Scientist: The target is a DUF596 domain-containing protein from Burkholderiaceae: MLSDYRYKFIVSYVDGMALDAVWLYIQDDAGDYFERKSLFLWVLRGLLDERVIVAGKHGRQFSEKVDEIANMFESAFPESESGLDDGIWFFSEACPAGIGWIGQDGNVYWT

The starting nanobody, numbered sequentially along its chain, is: QVQLVESGGGLVQPGGSLRLSCAASGFTFSSFLMTWVRQAPGKGPEWIATISRKGSTLYDDSTKGRFTISRDNAKNTLYLQMTSLKPEDTALYYCAKTRGVAGRGFLLFIDYRGPGTQVTVSS

Here is the predicted structure of the unmutated complex.
């Protein structure tokens, strides 16, 4: 898990970006691939819980609970780092969702 | 020393085609994802396409279907095949060694870029 300072720093840098940016910015914050996957899922839960982002795919915003969305990612996440295909996996059909950022106007800005 | 050198630009008519090349040296080309970017005068940089180490590709919507990114790891060369060119495609095109997939904020992911090759689409 990240310190409050480190978490807020990462969120400020990835604001408006796709999930591959979250993966990239946590690479130095955990050790092996599985630790980095666990940290990624922790950040994803935080962004969803705080209603900073919404999840969706194929034009549908997900209404599922945060735990359900996180479980979809855990089940689909590649078994090894090479499966992330340099981050392209986050834009592929194998990835359960993309994200949209909730703006101050209340609109969702999809990545 | 990392070097990226683009070539293949030039003047073409609307509807024409060009193939850009980017010769890479000074790093293990096959170990990195590579990206094409363009910049028109007075505008910010625009992401075009990214290709992974495995050859998977992702394209910006404005050029999808008209542009094709490819790589030849044996020759340390990145390519951009452009077809159905339009005046709005006029720009400096450069290749980049990037740490992540493109999209908004891709500039934060550029480690190195080349000087670029000019593409001008005009009647």
């Amino acid at each position: 898990m990240l310190s409050d300072y480190r978490y807020k720093f990462i969120v400020s840098y990835v604001d408006g970006m796709a999930l591959d940016a979250v993966w990239l910015y946590i690479q130095d914050d955990a050790g092996d691939y599985f630790e980095r996957k666990s940290l990624f899922l922790w950040v994803l839960r935080g962004l969803l819980d705080e209603r900073v982002i919404v999840a969706g795919k194929h034009g549908r915003q997900f209404s599922e609970k945060v735990d359900e969305i996180a479980n979809m990612f855990e089940s689909a996440f590649p078994e090894s780092e090479s499966g992330l295909d340099d981050g392209i996996w986050f834009f592929s059909e194998a990835c359960p969702a993309g994200i949209g950022w909730i703006g101050q106007d209340g609109n969702v800005y999809w990545t | 020393q990392v070097q990226l050198v683009e070539s293949g630009g030039g003047l073409v008519q609307p509807g024409g085609s060009l193939r850009l090349s980017c010769a890479a040296s000074g790093f293990t080309f096959s170990s990195f994802l590579m990206t094409w970017v363009r910049q028109a005068p007075g505008k910010g940089p625009e992401w075009i396409a990214t290709i992974s180490r495995k050859g998977s590709t992702l394209y910006d919507d404005s050029t999808k279907g008209r542009f094709t990114i490819s790589r030849d790891n044996a020759k340390n060369t990145l390519y951009l095949q452009m077809t159905s060119l339009k005046p709005e495609d006029t720009a400096l095109y450069y290749c980049a060694k990037t740490r992540g997939v493109a999209g908004r904020g891709f500039l934060l992911f550029i480690d190195y870029r080349g000087p670029g090759t000019q593409v001008t689409v005009s009647s």

Colleague: All structures and binding effects here are computed, not measured.

Scientist: What does V101L, in the binder's CDR3, do?

Colleague: Predicted affinity is about the same, so valine stays. Both residues hydrogen bond to target D20 through their backbone and lie against target F91. Leucine trades contact with target G87 and I88 for packing against D20, apparently an even exchange.

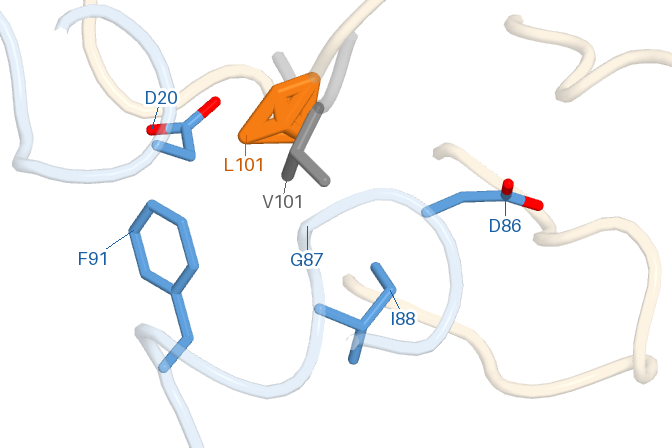
V101L is shown near target D20, I88 and F91, with the old side chain gray, the new one orange and target residues blue. Only one of the repeated predictions is pictured each time, with dashes for its possible hydrogen bonds; the discussion ignores those that don't recur across predictions.

Scientist: And L108R, further along that loop?

Colleague: Predicted affinity increases, and this variant becomes the baseline. Leucine only grazes target Y13, M17 and Y25. Arginine hydrogen bonds to the Y13 backbone and rests against M17, so its long stem and polar tip probably both find a use.

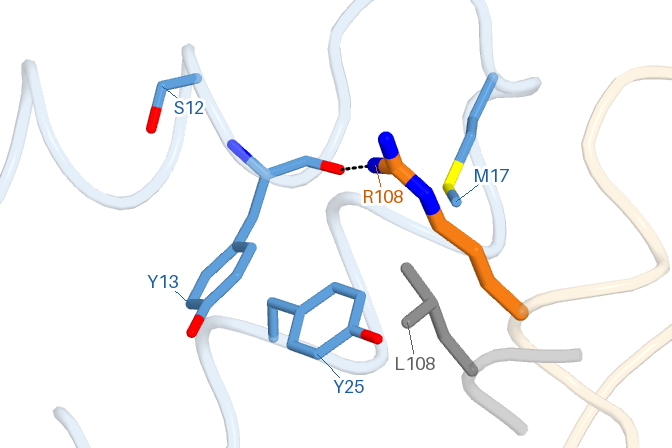
L108R is shown with target S12, Y13, M17 and Y25.

Scientist: With R108 in place, what about I110G in CDR3?

Colleague: It is a poorer predicted binder, so isoleucine stays. Neither residue keeps contact with the target, yet binder R108 loses its bond to target Y13, and binder F109 loses contact with target A21 and L24. Isoleucine may hold those neighbours in position better than flexible glycine can.

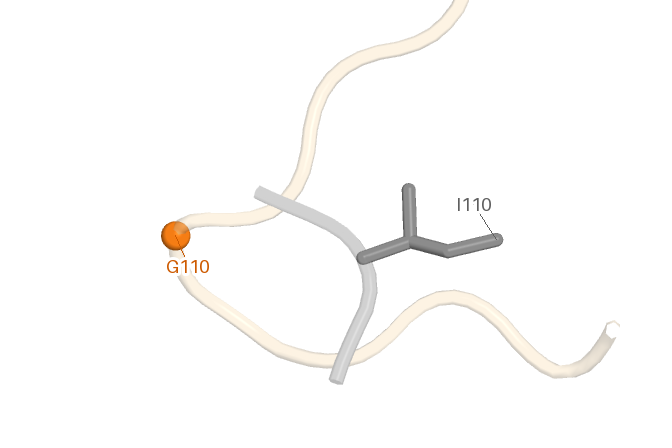
I110G is shown with the old binder laid onto the new pose and no target residue close enough to draw.

Scientist: How does S52D fare in CDR2?

Colleague: It is predicted to impair binding severely and is dropped. Serine hydrogen bonds to target D85 and sits against target D86. The variant cannot be placed reliably, but an added negative charge beside two aspartates would probably be repelled.

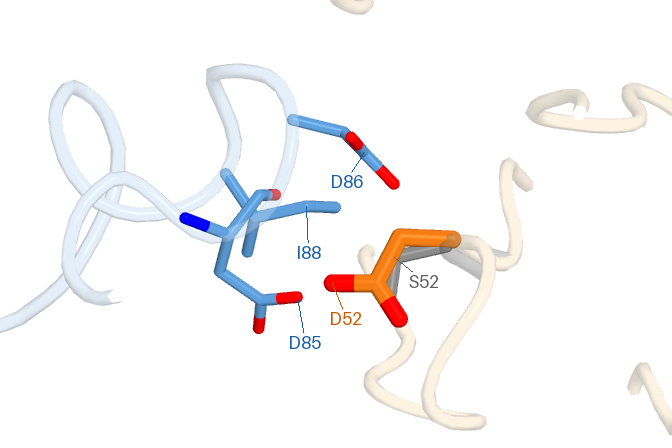
S52D is laid onto the earlier design's pose beside target D85, D86 and I88.

Scientist: What about S56N, also in CDR2?

Colleague: Predicted affinity decreases sharply, so serine remains. Asparagine preserves serine's hydrogen bond to target D85 and adds packing against that residue. The contacts don't explain the loss.

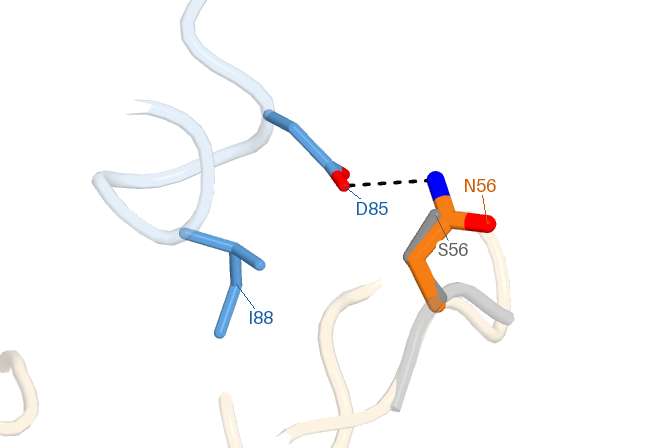
S56N is shown beside target D85 and I88.

Scientist: And S56I at the same position?

Colleague: It too is far inferior by the score and is set aside. Isoleucine lies against target D85 and I88, but has no hydroxyl to bond with D85, and binder K54 loses its packing against target S82. The missing bond may matter, though asparagine keeps it and also fares badly, so serine's small size may count too.

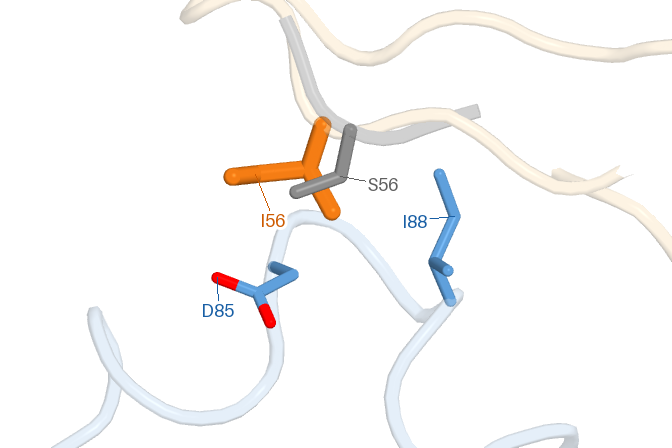
S56I is drawn with target D85 and I88.

Scientist: In CDR1, what happens with L33H?

Colleague: The swap is predicted to weaken binding greatly, and leucine stays. Leucine rests against target D86. Histidine might seem a natural partner for an aspartate, but the variant has no trustworthy pose. Its rigid polar ring may not fit the space leucine fills.

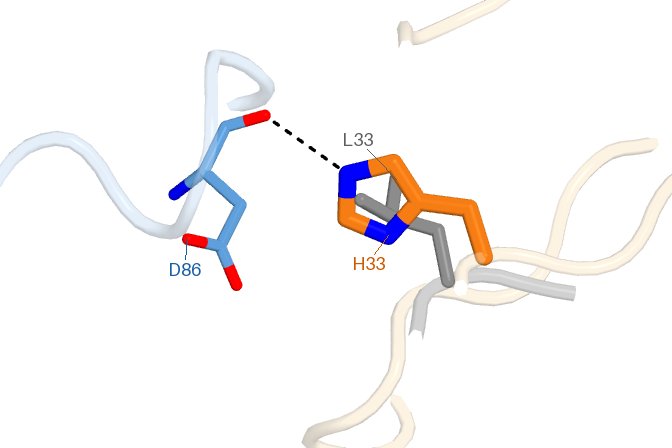
L33H is shown next to target D86.

Scientist: Back in CDR2, what does S52T give?

Colleague: Predicted binding is essentially unchanged, and the baseline keeps serine. Threonine retains the hydrogen bond to target D85 and the contact with D86, and adds packing against target D85 and I88. Binder K54 and S56 gain contacts too. The shared hydroxyl seems to matter more than the extra packing.

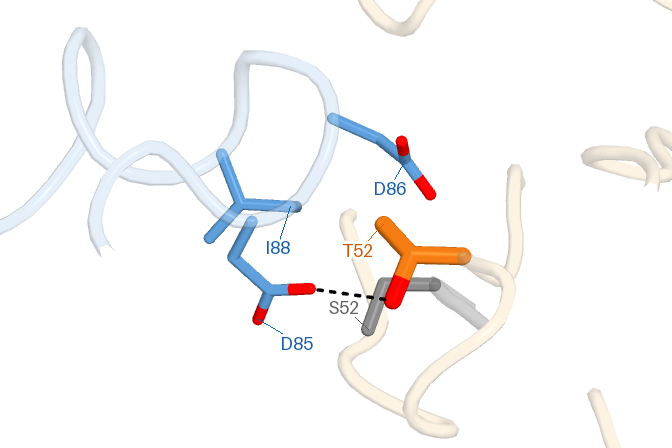
S52T is shown among target D85, D86 and I88.

Scientist: How about V101D in CDR3?

Colleague: That is a far poorer predicted binder and is not kept. Valine lies on a largely nonpolar patch formed by target G87, I88 and F91, with its backbone bonded to target D20. The variant's placement is uncertain, but burying a carboxylate there, close to another acid, is probably costly.

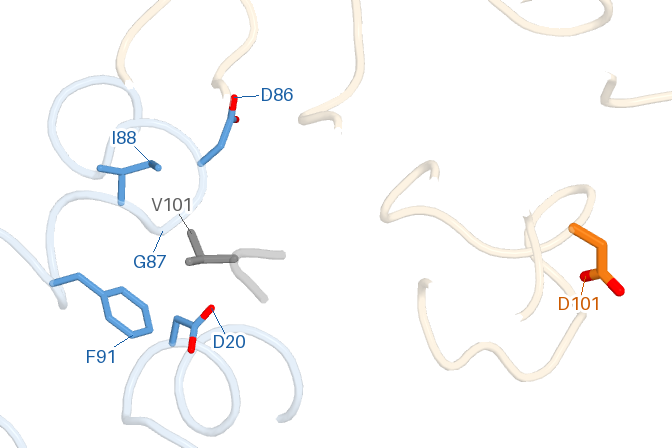
V101D is laid onto the earlier design's pose near target D20, G87, I88 and F91.

Scientist: What does S56Y do in CDR2?

Colleague: Predicted affinity decreases steeply, so the baseline stands. No dependable pose emerges to show what becomes of serine's bond to target D85. Asparagine, isoleucine and tyrosine differ in chemistry but are all larger than serine, which suggests limited room.

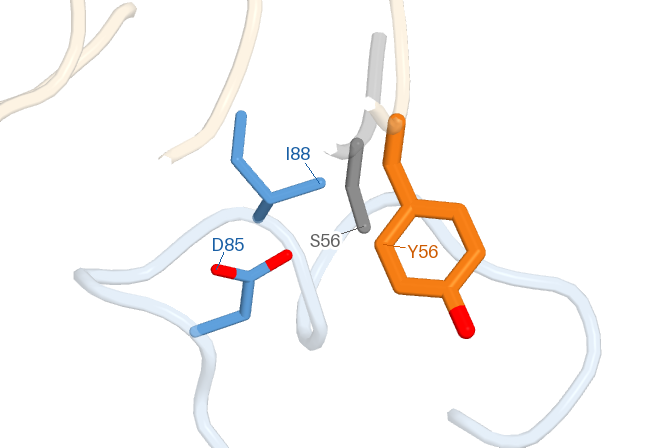
S56Y is shown with target D85 and I88.

Scientist: And T50Q, near the start of CDR2?

Colleague: It is inferior by the score, and threonine stays. Threonine just brushes target I88, while glutamine has no lasting target contact. Binder S56 and F109 actually gain packing against target I88 and M17, respectively, so the contacts offer no clear reason.

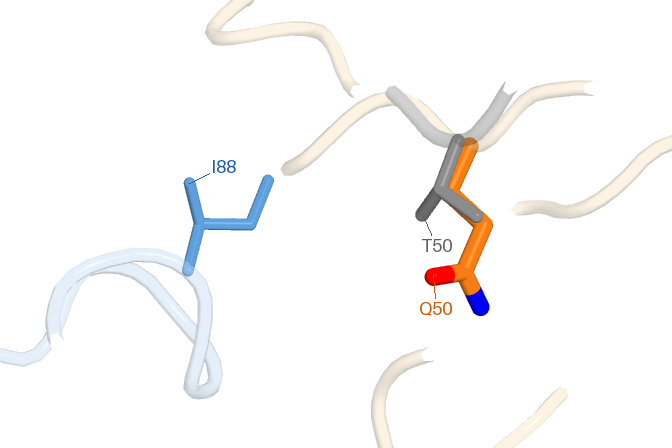
T50Q is shown near target I88.

Scientist: What about R53L in the same loop?

Colleague: It is predicted to weaken binding and is dropped. Arginine engages target D86 through packing, a salt bridge and a backbone hydrogen bond. Leucine keeps only the packing, and binder S52 and K54 lose packing against target D86 and S82, respectively. A positive charge appears to suit this acidic loop of the target.

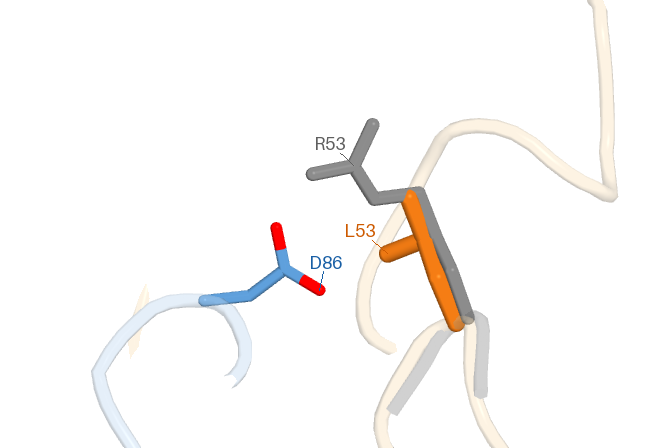
R53L is drawn beside target D86.

Scientist: How does S52H, next door, compare with the baseline?

Colleague: It is a much poorer predicted binder, so serine stays. With no reliable pose, the reason is tentative, but the ring may be too bulky to reproduce serine's fit against target D85 and D86. Of the residues tried here, only the small hydroxyl-bearing ones are tolerated.

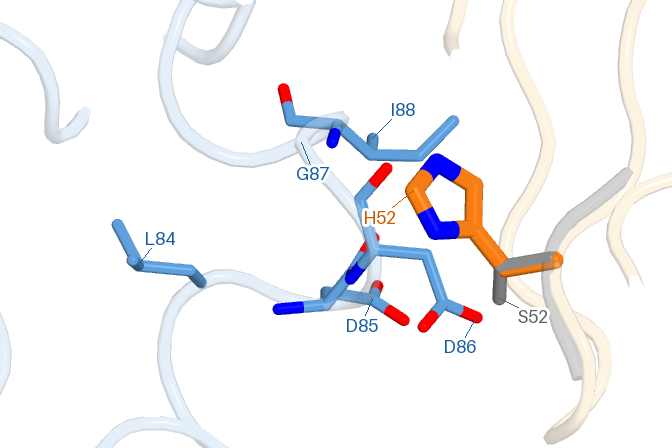
S52H is laid onto the earlier design's pose beside target L84 through I88.

Scientist: What happens with L58G, later in CDR2?

Colleague: Predicted affinity decreases, and leucine is retained. Leucine lies against target F91, whereas glycine only skims target I88. Binder S56 and F109 gain some packing and binder K54 loses some, but the likeliest cost is the lost nonpolar contact with the F91 ring.

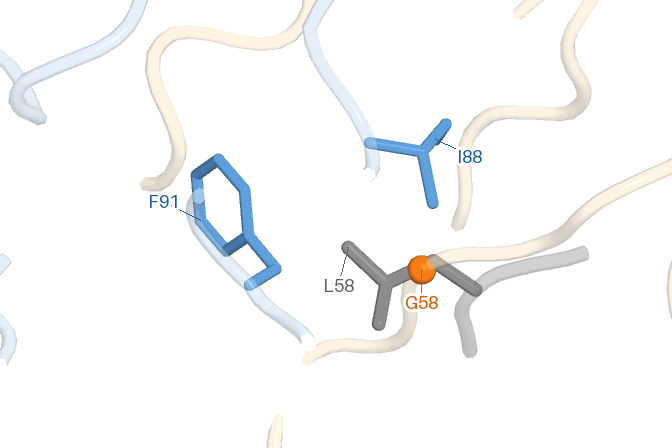
L58G is shown with target I88 and F91.

Scientist: And G100A in CDR3?

Colleague: It is predicted to improve binding and joins L108R in the baseline. Glycine lightly touches target D20 and D86, and alanine lightly touches target D20 and L24. Binder F109 gains contact with target M17, while binder K54 loses packing against target S82. Alanine makes so little contact that it may help by restricting the loop's shape.

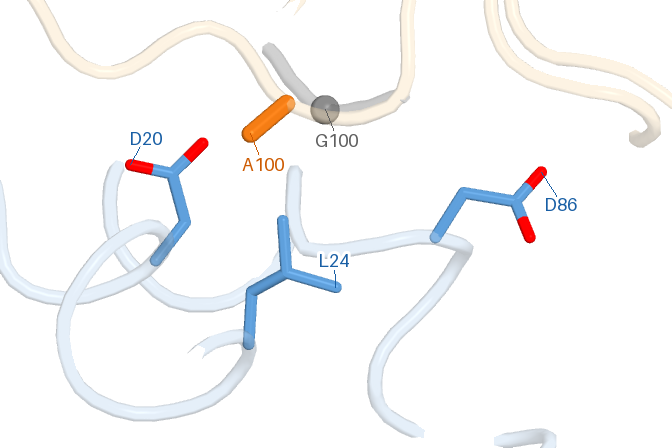
G100A is shown near target D20, L24 and D86.

Scientist: On that baseline, what does F32H in CDR1 do?

Colleague: The variant is superior by the score and becomes the new baseline. Neither ring makes sustained contact with the target. Binder L33 now reaches target I88, and binder K54 settles against target D85, so the benefit may come indirectly from how the loops sit.

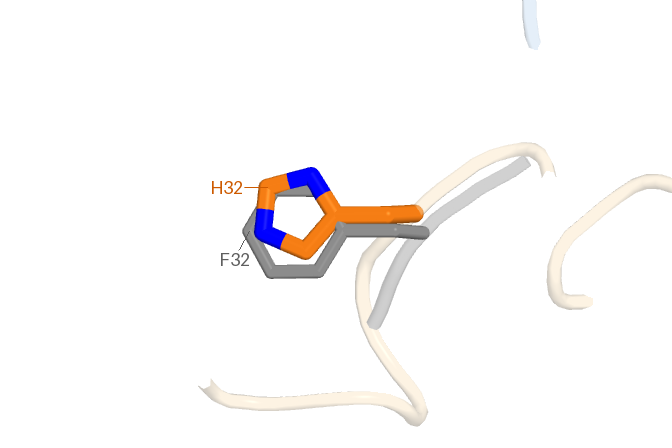
F32H is shown with no target residue close enough to draw.

Scientist: What about L107G in CDR3?

Colleague: It is predicted to impair binding greatly, so leucine stays. Neither residue has a steady target contact, but in the baseline the backbone of binder A102 hydrogen bonds to target D20 and to the backbone of target A18. Both bonds disappear, as does binder L33's contact with target I88, although binder V101 gains packing. Leucine probably supports the loop shape that presents A102.

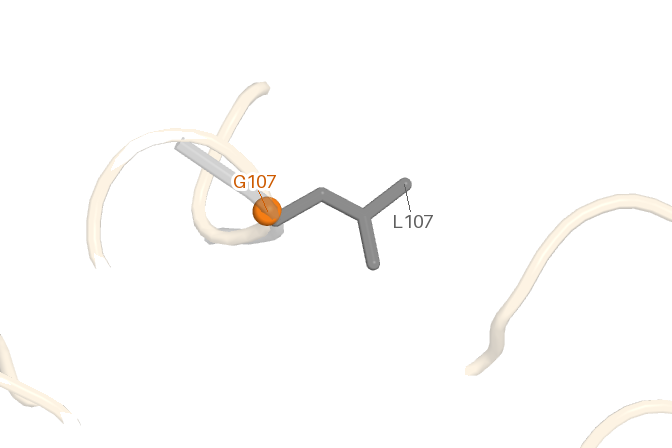
L107G is shown without target residues, as none is near enough.

Scientist: How does T98D fare, at the base of CDR3?

Colleague: Predicted affinity decreases by a large margin, and threonine remains. Neither residue engages the target consistently, yet the interface shifts. Binder V101 loses its bond to target D20 and its contact with target F91, and binder L33 leaves target I88. Instead, binder V101 and F106 meet target M17, and binder R99 forms a salt bridge with D20. The new charge may pull CDR3 into a less favorable arrangement.

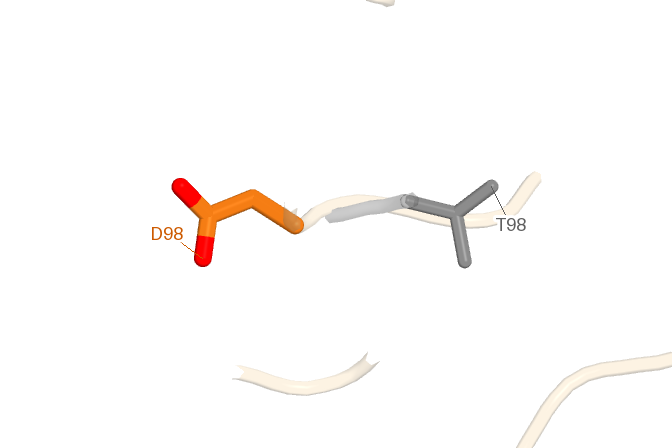
T98D is shown with no target residue in drawing range.

Scientist: And G105S, in the middle of CDR3?

Colleague: It is a poorer predicted binder and is not carried forward. Glycine only grazes target M17, and serine makes fuller contact with it, but the backbone bond between binder A102 and target A18 is lost. Glycine may allow a turn that keeps that bond aligned.

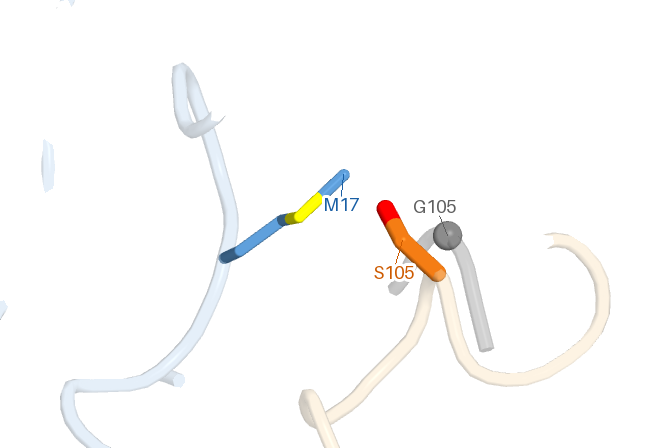
G105S is shown beside target M17.

Scientist: Which design is best overall?

Colleague: The one carrying F32H, G100A and L108R. It is a far better predicted binder than the starting nanobody, with a confidently modelled interface. Its sequence is: QVQLVESGGGLVQPGGSLRLSCAASGFTFSSHLMTWVRQAPGKGPEWIATISRKGSTLYDDSTKGRFTISRDNAKNTLYLQMTSLKPEDTALYYCAKTRAVAGRGFLRFIDYRGPGTQVTVSS

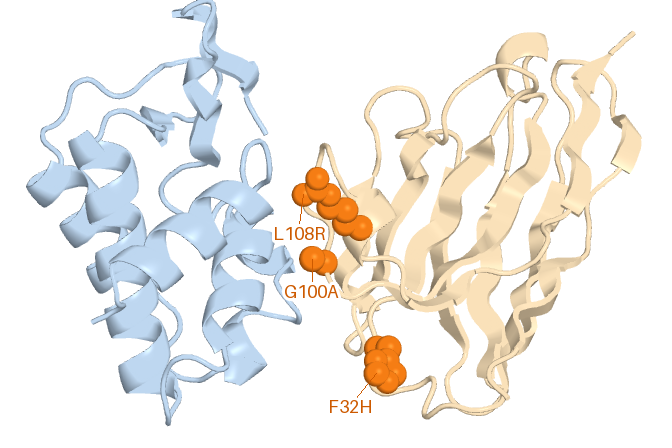
The whole final complex is shown with the target pale blue, the binder pale orange and the side chains from F32H, G100A and L108R as orange spheres.

Scientist: So what does this target want from a binder?

Colleague: At the target's acidic D85 and D86, the predictions favor small hydrogen bond donors and a positive charge. In the binder, that means serine or threonine at 52, serine at 56 and arginine at 53, with K54 bonding to the backbone of target S82. Around target I88 and F91, they favor aliphatic binder residues: L33, L58, and valine or leucine at 101.

CDR3 carries the rest. The backbones of binder V101 and A102 bond to target D20, and A102 also bonds to target A18. Binder R108 reaches the backbone of target Y13, while binder F109 covers target M17, A21, L24 and Y25. The predictions also favor binder H32, T98, A100, G105, L107 and I110, which make little or no target contact and probably shape the loops.

They argue against aspartate at binder positions 52, 98 and 101, histidine at 33 or 52, glutamine at 50, larger residues at 56 and losing the arginine at 53. They also disfavor replacing G105 with serine or cutting L58, L107 or I110 down to glycine, even where the side chain makes no steady contact with the target.